# Design review: a minibinder against lactoylglutathione lyase

The target was lactoylglutathione lyase from Pseudomonadota.

Target sequence: METNSDKPRVLSYGHALFMVEDLEKSVKFYTEKLGFVVRPAKPLADGRTFAAFEQGIALVAGRKPDHRQIDHVAFEVNDVRAMRDRLKKDGVPFFTDLHDGPYGLTIYIADLDGLKVELYQPGLKAEAASI

Starting binder sequence: SKPPEEKIAEIKELVKNGEFEKANESIEKLKIRLFQAGDPADLPFKKELGRLALEAVKKAKDPKDIRHLKLAARAYLRENGVDLTPEENKVLWQ

Structure prediction before any mutation:
Amino acid sequence: METNSDKPRVLSYGHALFMVEDLEKSVKFYTEKLGFVVRPAKPLADGRTFAAFEQGIALVAGRKPDHRQIDHVAFEVNDVRAMRDRLKKDGVPFFTDLHDGPYGLTIYIADLDGLKVELYQPGLKAEAASI
Amino acid sequence: SKPPEEKIAEIKELVKNGEFEKANESIEKLKIRLFQAGDPADLPFKKELGRLALEAVKKAKDPKDIRHLKLAARAYLRENGVDLTPEENKVLWQ
């Protein structure tokens, strides 16, 4: 049952995460040659360190020559739990289920071409373990 | 939880028996578990899951199963850097 603007939807662009071979060298390229401004960032949920820029991209090491350069794109949604349920019903592939990410409660899914899409909702946490 | 090897064996049996919806669900569950664990030692299992989805695409007859399995294979093979032959790319993209 859907009643109006309560339907799960994307609200805004978050960022794109690019895989690079050498994080420090790439940060230097973007800041020194292109004038990008580093934004404070916490490590990813899996412990990897990444660099984020105010210009709306982020970088992480680990690119291999045969991989796509874009690791994922990220978007804020109004209701990530409802979005998760709809996408599961529609047979969309998932890389994660609901978990805590750096921008809120998060899932990663795949589009029709296998591109990772991060969907998150600020101000929410995954269910906590029992106290 | 069960070792990845045991889950992969279960998935192989599902594919062999033509239980493609269950196979796809099981592939996704194990993929999610391994992805969230973040253990580099699990890379071979992640690659095998993508290969199993591809094998299942080749055997499936129901258009819904084919569509869902193609999506899974596209997602999981390319994320893990699995090299595909021209024939395998044709299966996934046509």

All structures and binding effects described here were predicted by computation, and none was measured in a laboratory.

## Step 1: D83S

The D83S swap was predicted to be neutral. Neither aspartate nor serine at this binder loop position kept a steady contact with the target. Elsewhere, binder Phe35 gained contact with target Lys116, and binder Tyr76 with target Pro93, to no evident advantage. The starting design remained the running best.

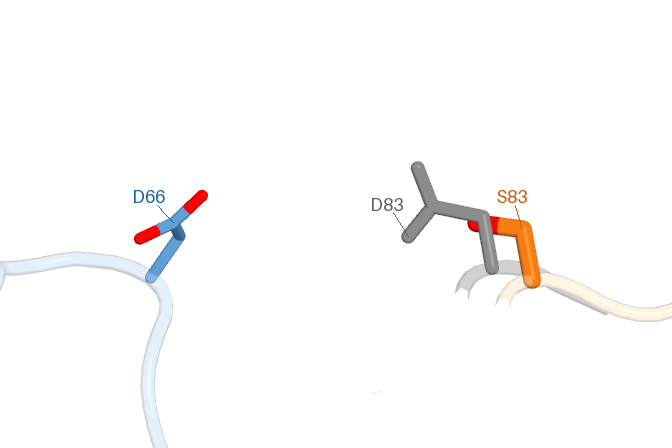
D83S near target Asp66, with the old side chain in gray, the new one in orange and the target in blue. The close-ups each come from a single predicted structure, whose polar contacts are dashed; the text goes by what most predictions agree on, which may be fewer bonds.

## Step 2: W93Y

Predicted binding was weaker with W93Y, and the swap was dropped. Trp93, in the binder's fifth helix, had rested against target Asp113, whereas the tyrosine variant could not be placed reliably on the target. The smaller ring may have covered this edge of the site less well.

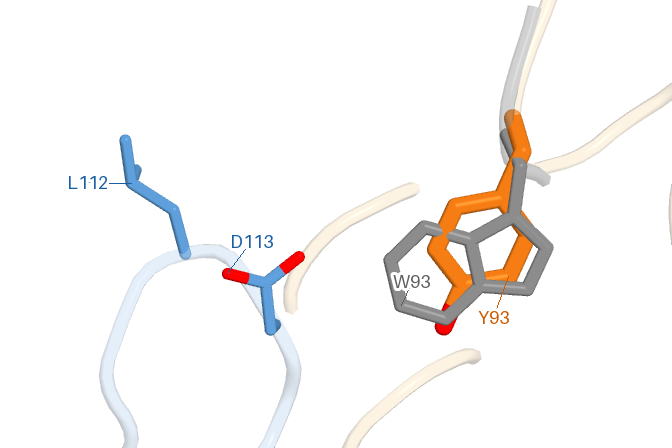
W93Y laid onto the earlier design's pose, beside target Leu112 and Asp113.

## Step 3: E28W

E28W was expected to reduce affinity and was set aside. From the binder's second helix, Glu28 had formed a salt bridge with target Lys88 and lain against target Phe94, hydrogen bonding to its backbone. The variant had no dependable bound position, plausibly because a bulky, uncharged indole could not reproduce the carboxylate's interactions.

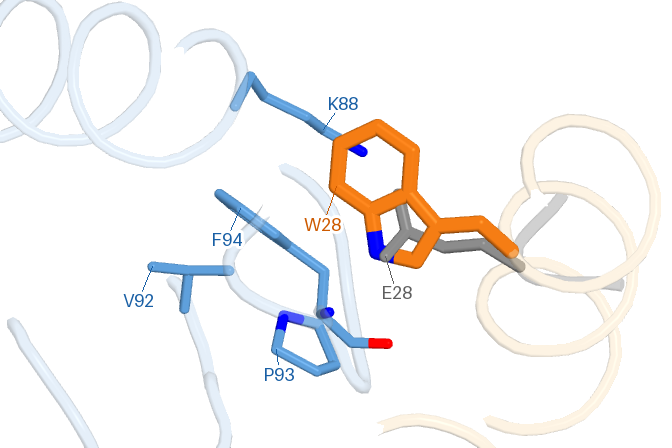
E28W superimposed on the earlier design's pose, with target Lys88, Val92, Pro93 and Phe94.

## Step 4: L43Y

L43Y was predicted to impair binding, so the starting design stayed in place. Leu43, in the binder's third helix, had no lasting contact with the target, yet the tyrosine left the arrangement of the complex uncertain. The contacts did not explain this result.

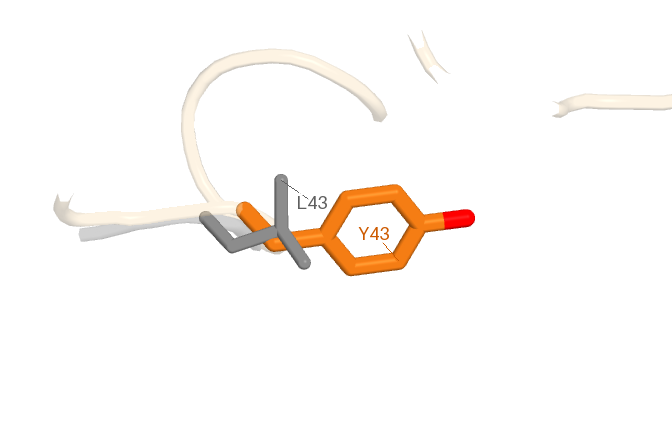
L43Y laid onto the earlier design's pose, with no target residue near enough to draw.

## Step 5: K31Y

K31Y was predicted to boost binding greatly, and the variant became the running best. In the binder's second helix, both the old lysine and the new tyrosine leaned on target Phe95. With the partner unchanged, a likely explanation was that this hydrophobic ring preferred an uncharged neighbor. Binder Glu79 also came close to the like-charged target Asp71, which did not prevent the gain.

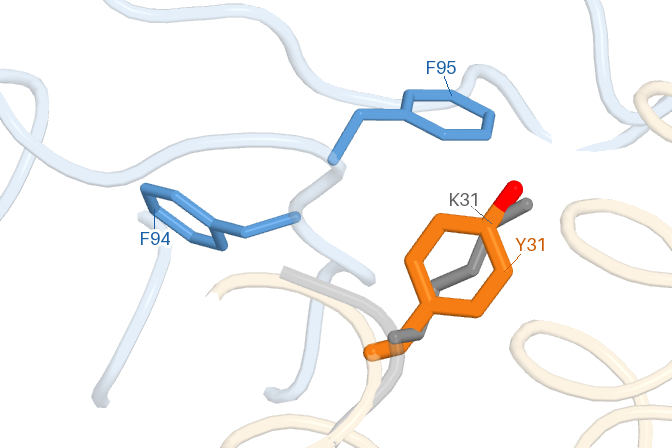
K31Y beside target Phe94 and Phe95.

## Step 6: Y31V+D83L

Together, Y31V+D83L were expected to enhance affinity, and both were carried forward. Binder Val31 only grazed target Phe94 and Phe95, where tyrosine had sat firmly against Phe95. In the binder's loop, Leu83 brushed target Asp66, while binder Tyr76 gained contact with target Pro93.

Neither swap could be credited alone. Still, position 31 apparently did not require an aromatic ring, which fitted the idea that losing the lysine had been what mattered.

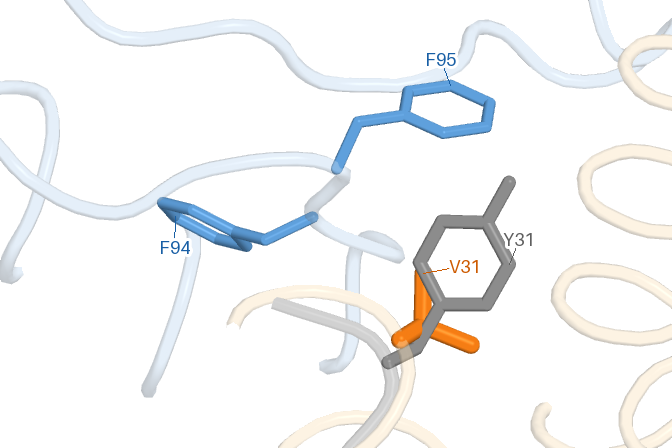
The Y31V swap, with target Phe94 and Phe95.

## Step 7: E28N+Y76F

The pair E28N+Y76F was predicted to be deleterious, and neither swap was kept. Binder Asn28 preserved the packing and backbone hydrogen bond with target Phe94 but lost the salt bridge to target Lys88. In the binder's fourth helix, Phe76 still met target Pro93 and Phe95, but without a hydroxyl it gave up tyrosine's hydrogen bond to the Phe94 backbone. Binder Ala75 also parted from Phe95. Either missing polar interaction could have been responsible.

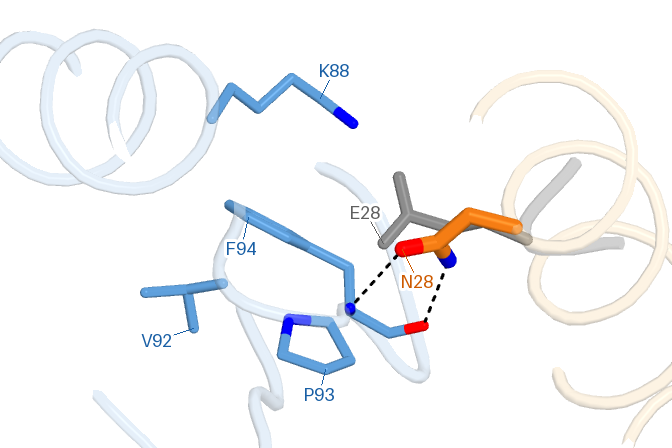
The E28N swap, with target Lys88, Val92, Pro93 and Phe94.

## Step 8: F35E

F35E was predicted to diminish binding, leaving the running best unchanged. Phe35, in the binder's second helix, had lain against target Phe95, and glutamate reached the same residue. The contact survived, but a flexible, charged side chain was probably a poorer partner for that ring than another aromatic ring.

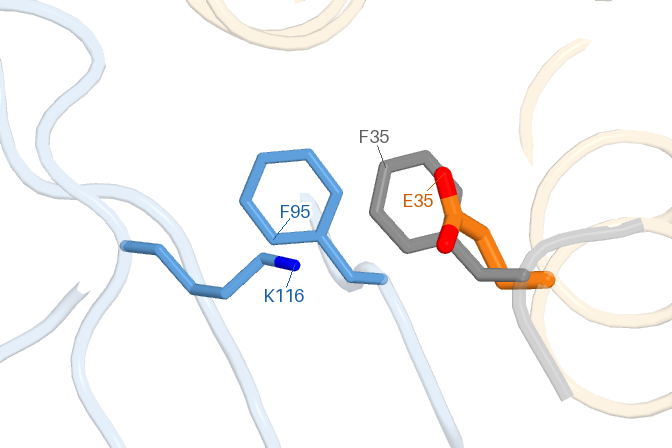
F35E next to target Phe95 and Lys116.

## Step 9: R74W

With R74W, predicted binding was far weaker, and the swap was discarded. Arg74, in the binder's fourth helix, had donated a hydrogen bond to the backbone of target Leu112. No trustworthy placement emerged for the variant. A rigid indole presumably could not reach that backbone as the long, flexible arginine had.

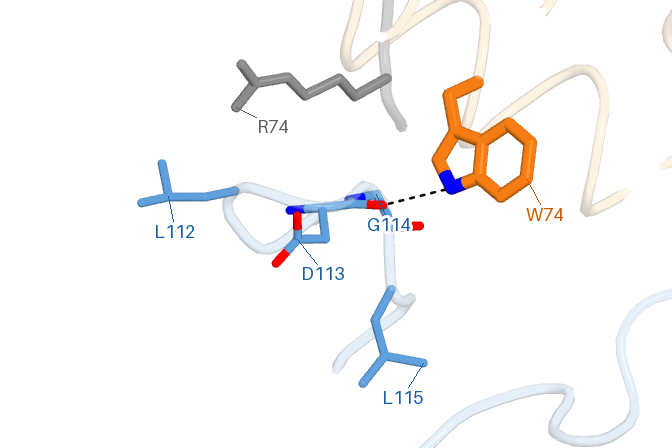
R74W alongside target Leu112, Asp113, Gly114 and Leu115.

## Step 10: E28Q

The E28Q swap was expected to reduce affinity and was not adopted. Binder Gln28 retained the hydrogen bond to the backbone of target Phe94, but lost both the packing there and the salt bridge to target Lys88. Binder Ala75 again lost touch with target Phe95. Because glutamine is nearly the size of glutamate, the result suggested that the charge contributed.

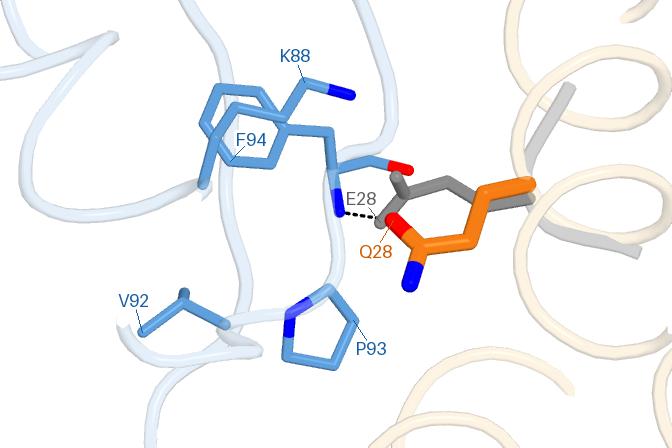
E28Q among target Lys88, Val92, Pro93 and Phe94.

## Step 11: F35I

F35I was predicted to impair binding severely, so Phe35 stayed. Binder Ile35 still touched target Phe95, but binder Tyr76 lost contact with target Pro93, and binder Glu79 was no longer near target Asp71. Since isoleucine fared worse than glutamate had, hydrophobicity alone seemed insufficient. The flat shape of phenylalanine may have helped seat the neighboring helix as well.

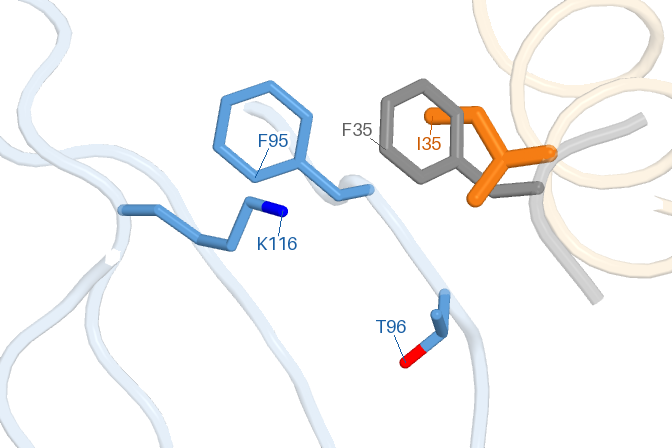
F35I with target Phe95, Thr96 and Lys116.

## Step 12: R74M

R74M was predicted to be strongly deleterious and was rejected. Binder Met74 settled against target Asp113, but the hydrogen bond to the backbone of target Leu112 disappeared. Methionine is long and flexible, yet its side chain has no charge or hydrogen bond donor. Taken with the tryptophan result, this pointed to a need for arginine's guanidinium group.

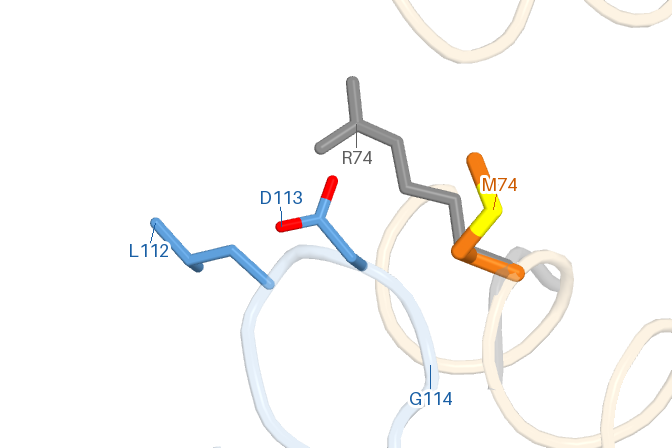
R74M beside target Leu112, Asp113 and Gly114.

## Step 13: G81E

Predicted binding was stronger with G81E, which joined the running best. Gly81, in the loop after the binder's fourth helix, had only skimmed target His67. Glutamate lay against target His67 and Arg68, formed a salt bridge with Arg68 and hydrogen bonded to its backbone. The gain probably came from extending the interface onto this target loop with a complementary charge.

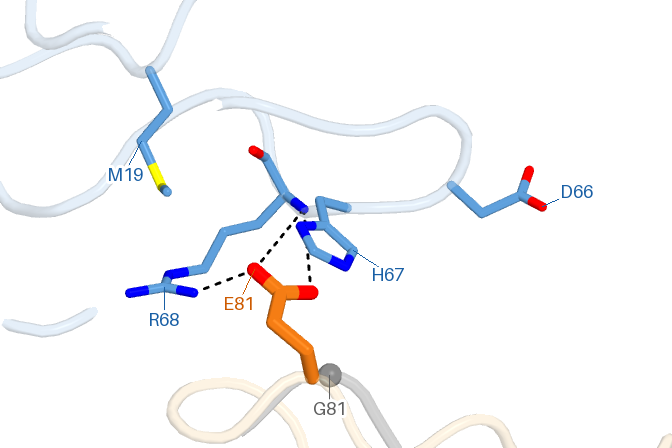
G81E near target Met19, Asp66, His67 and Arg68.

## Step 14: I32Q+R78L

The combination I32Q+R78L was expected to reduce affinity sharply, and both swaps were dropped. In the binder's second helix, Gln32 kept isoleucine's contacts with target Phe94 and Thr96 and added Phe95, bringing a polar amide to a largely hydrophobic patch. In the fourth helix, Arg78 had touched target Arg68, Gly114 and Leu115 and hydrogen bonded to the backbone of target Ile70. Leucine reached only Gly114.

Binder Gln36 lost its hydrogen bond to the backbone of target Asp97. Binder Glu81 gained one to target His67 but lost its packing and backbone bond with Arg68. These losses apparently outweighed any relief from removing a positive charge near Arg68, although the cost could not be divided between the swaps.

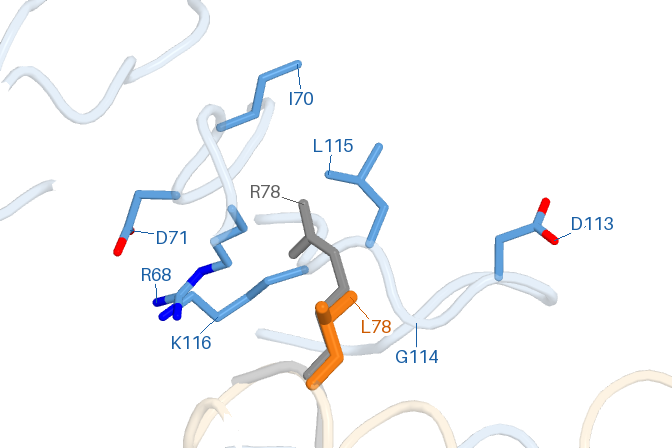
The R78L swap, with target residues including Arg68, Ile70, Gly114 and Leu115.

## Step 15: E28D

E28D was predicted to diminish binding, and the running best stood. Binder Asp28 kept the salt bridge to target Lys88 and the hydrogen bond to the backbone of target Phe94, but no longer nestled against Phe94. Binder Ala75 lost target Phe95, and binder Arg78 lost its bond to the backbone of target Ile70. Across the variants at position 28, glutamate's length and charge both appeared to matter.

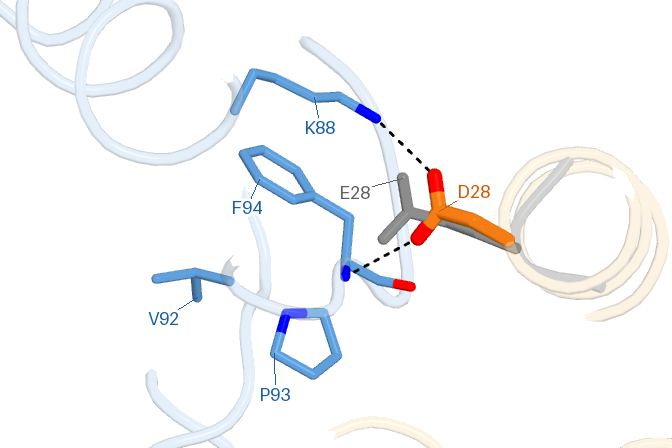
E28D with target Lys88, Val92, Pro93 and Phe94.

## Step 16: E79S

Predicted binding was much weaker after E79S, which was not retained. Glu79, in the binder's fourth helix, had formed salt bridges with target Arg68 and Lys116. Serine kept the contact with target Phe95 and the hydrogen bond from its own backbone to Arg68, but lost both bridges and the packing against Lys116. Binder Arg78 also disengaged from target Arg68 and Ile70. Pairing with the two basic residues was seemingly worth more than avoiding the nearby target Asp71.

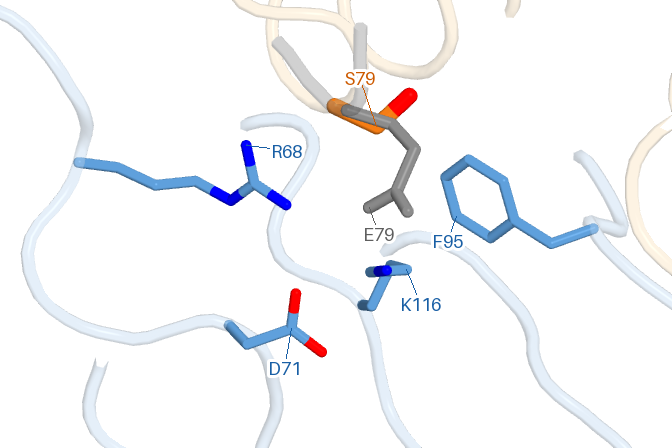
E79S among target Arg68, Asp71, Phe95 and Lys116.

## The final design

The overall best was the design from step 13, which differed from the start by K31V+G81E+D83L. Its predicted binding was far stronger than the starting design's, and its interface was modelled with confidence.

Final binder sequence: SKPPEEKIAEIKELVKNGEFEKANESIEKLVIRLFQAGDPADLPFKKELGRLALEAVKKAKDPKDIRHLKLAARAYLRENEVLLTPEENKVLWQ

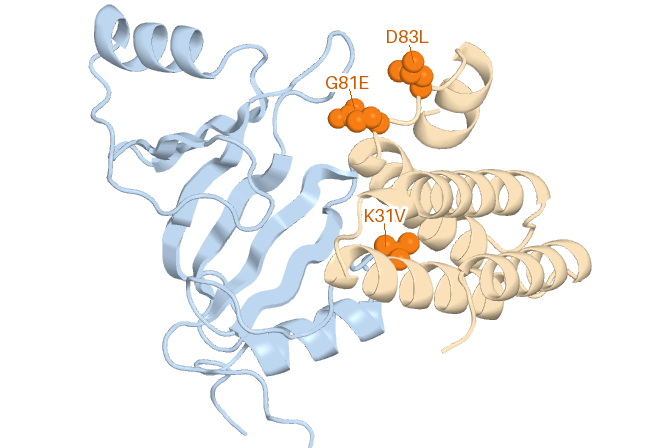
The whole final complex, with the target in pale blue, the binder in pale orange and the side chains that differ from the start as orange spheres.

## What this target wants from a binder

The predictions favored hydrophobic cover over target Pro93 to Thr96, supplied by binder Val31, Ile32, Phe35, Leu71, Ala75 and Tyr76. Position 31 did better with an uncharged side chain, and position 35 with its aromatic ring.

Around that patch, they favored binder glutamates facing basic target residues: Glu28 with Lys88, Glu79 with Arg68 and Lys116, and Glu81 with Arg68. The target's backbone offered further anchors, at Leu112 for binder Arg74, Phe94 for Tyr76 and Ile70 for Arg78. The evidence for binder Ile32, Tyr76, Arg78 and Leu83 was less direct, since it came from paired swaps.

The largest predicted losses followed placing isoleucine at binder position 35, replacing Arg74, trimming Glu79 to serine, and combining I32Q+R78L. The predictions also argued against shortening, neutralizing or enlarging Glu28, and against tyrosine at positions 43 and 93. A nearby like charge was a poor reason to remove a side chain that made other good contacts.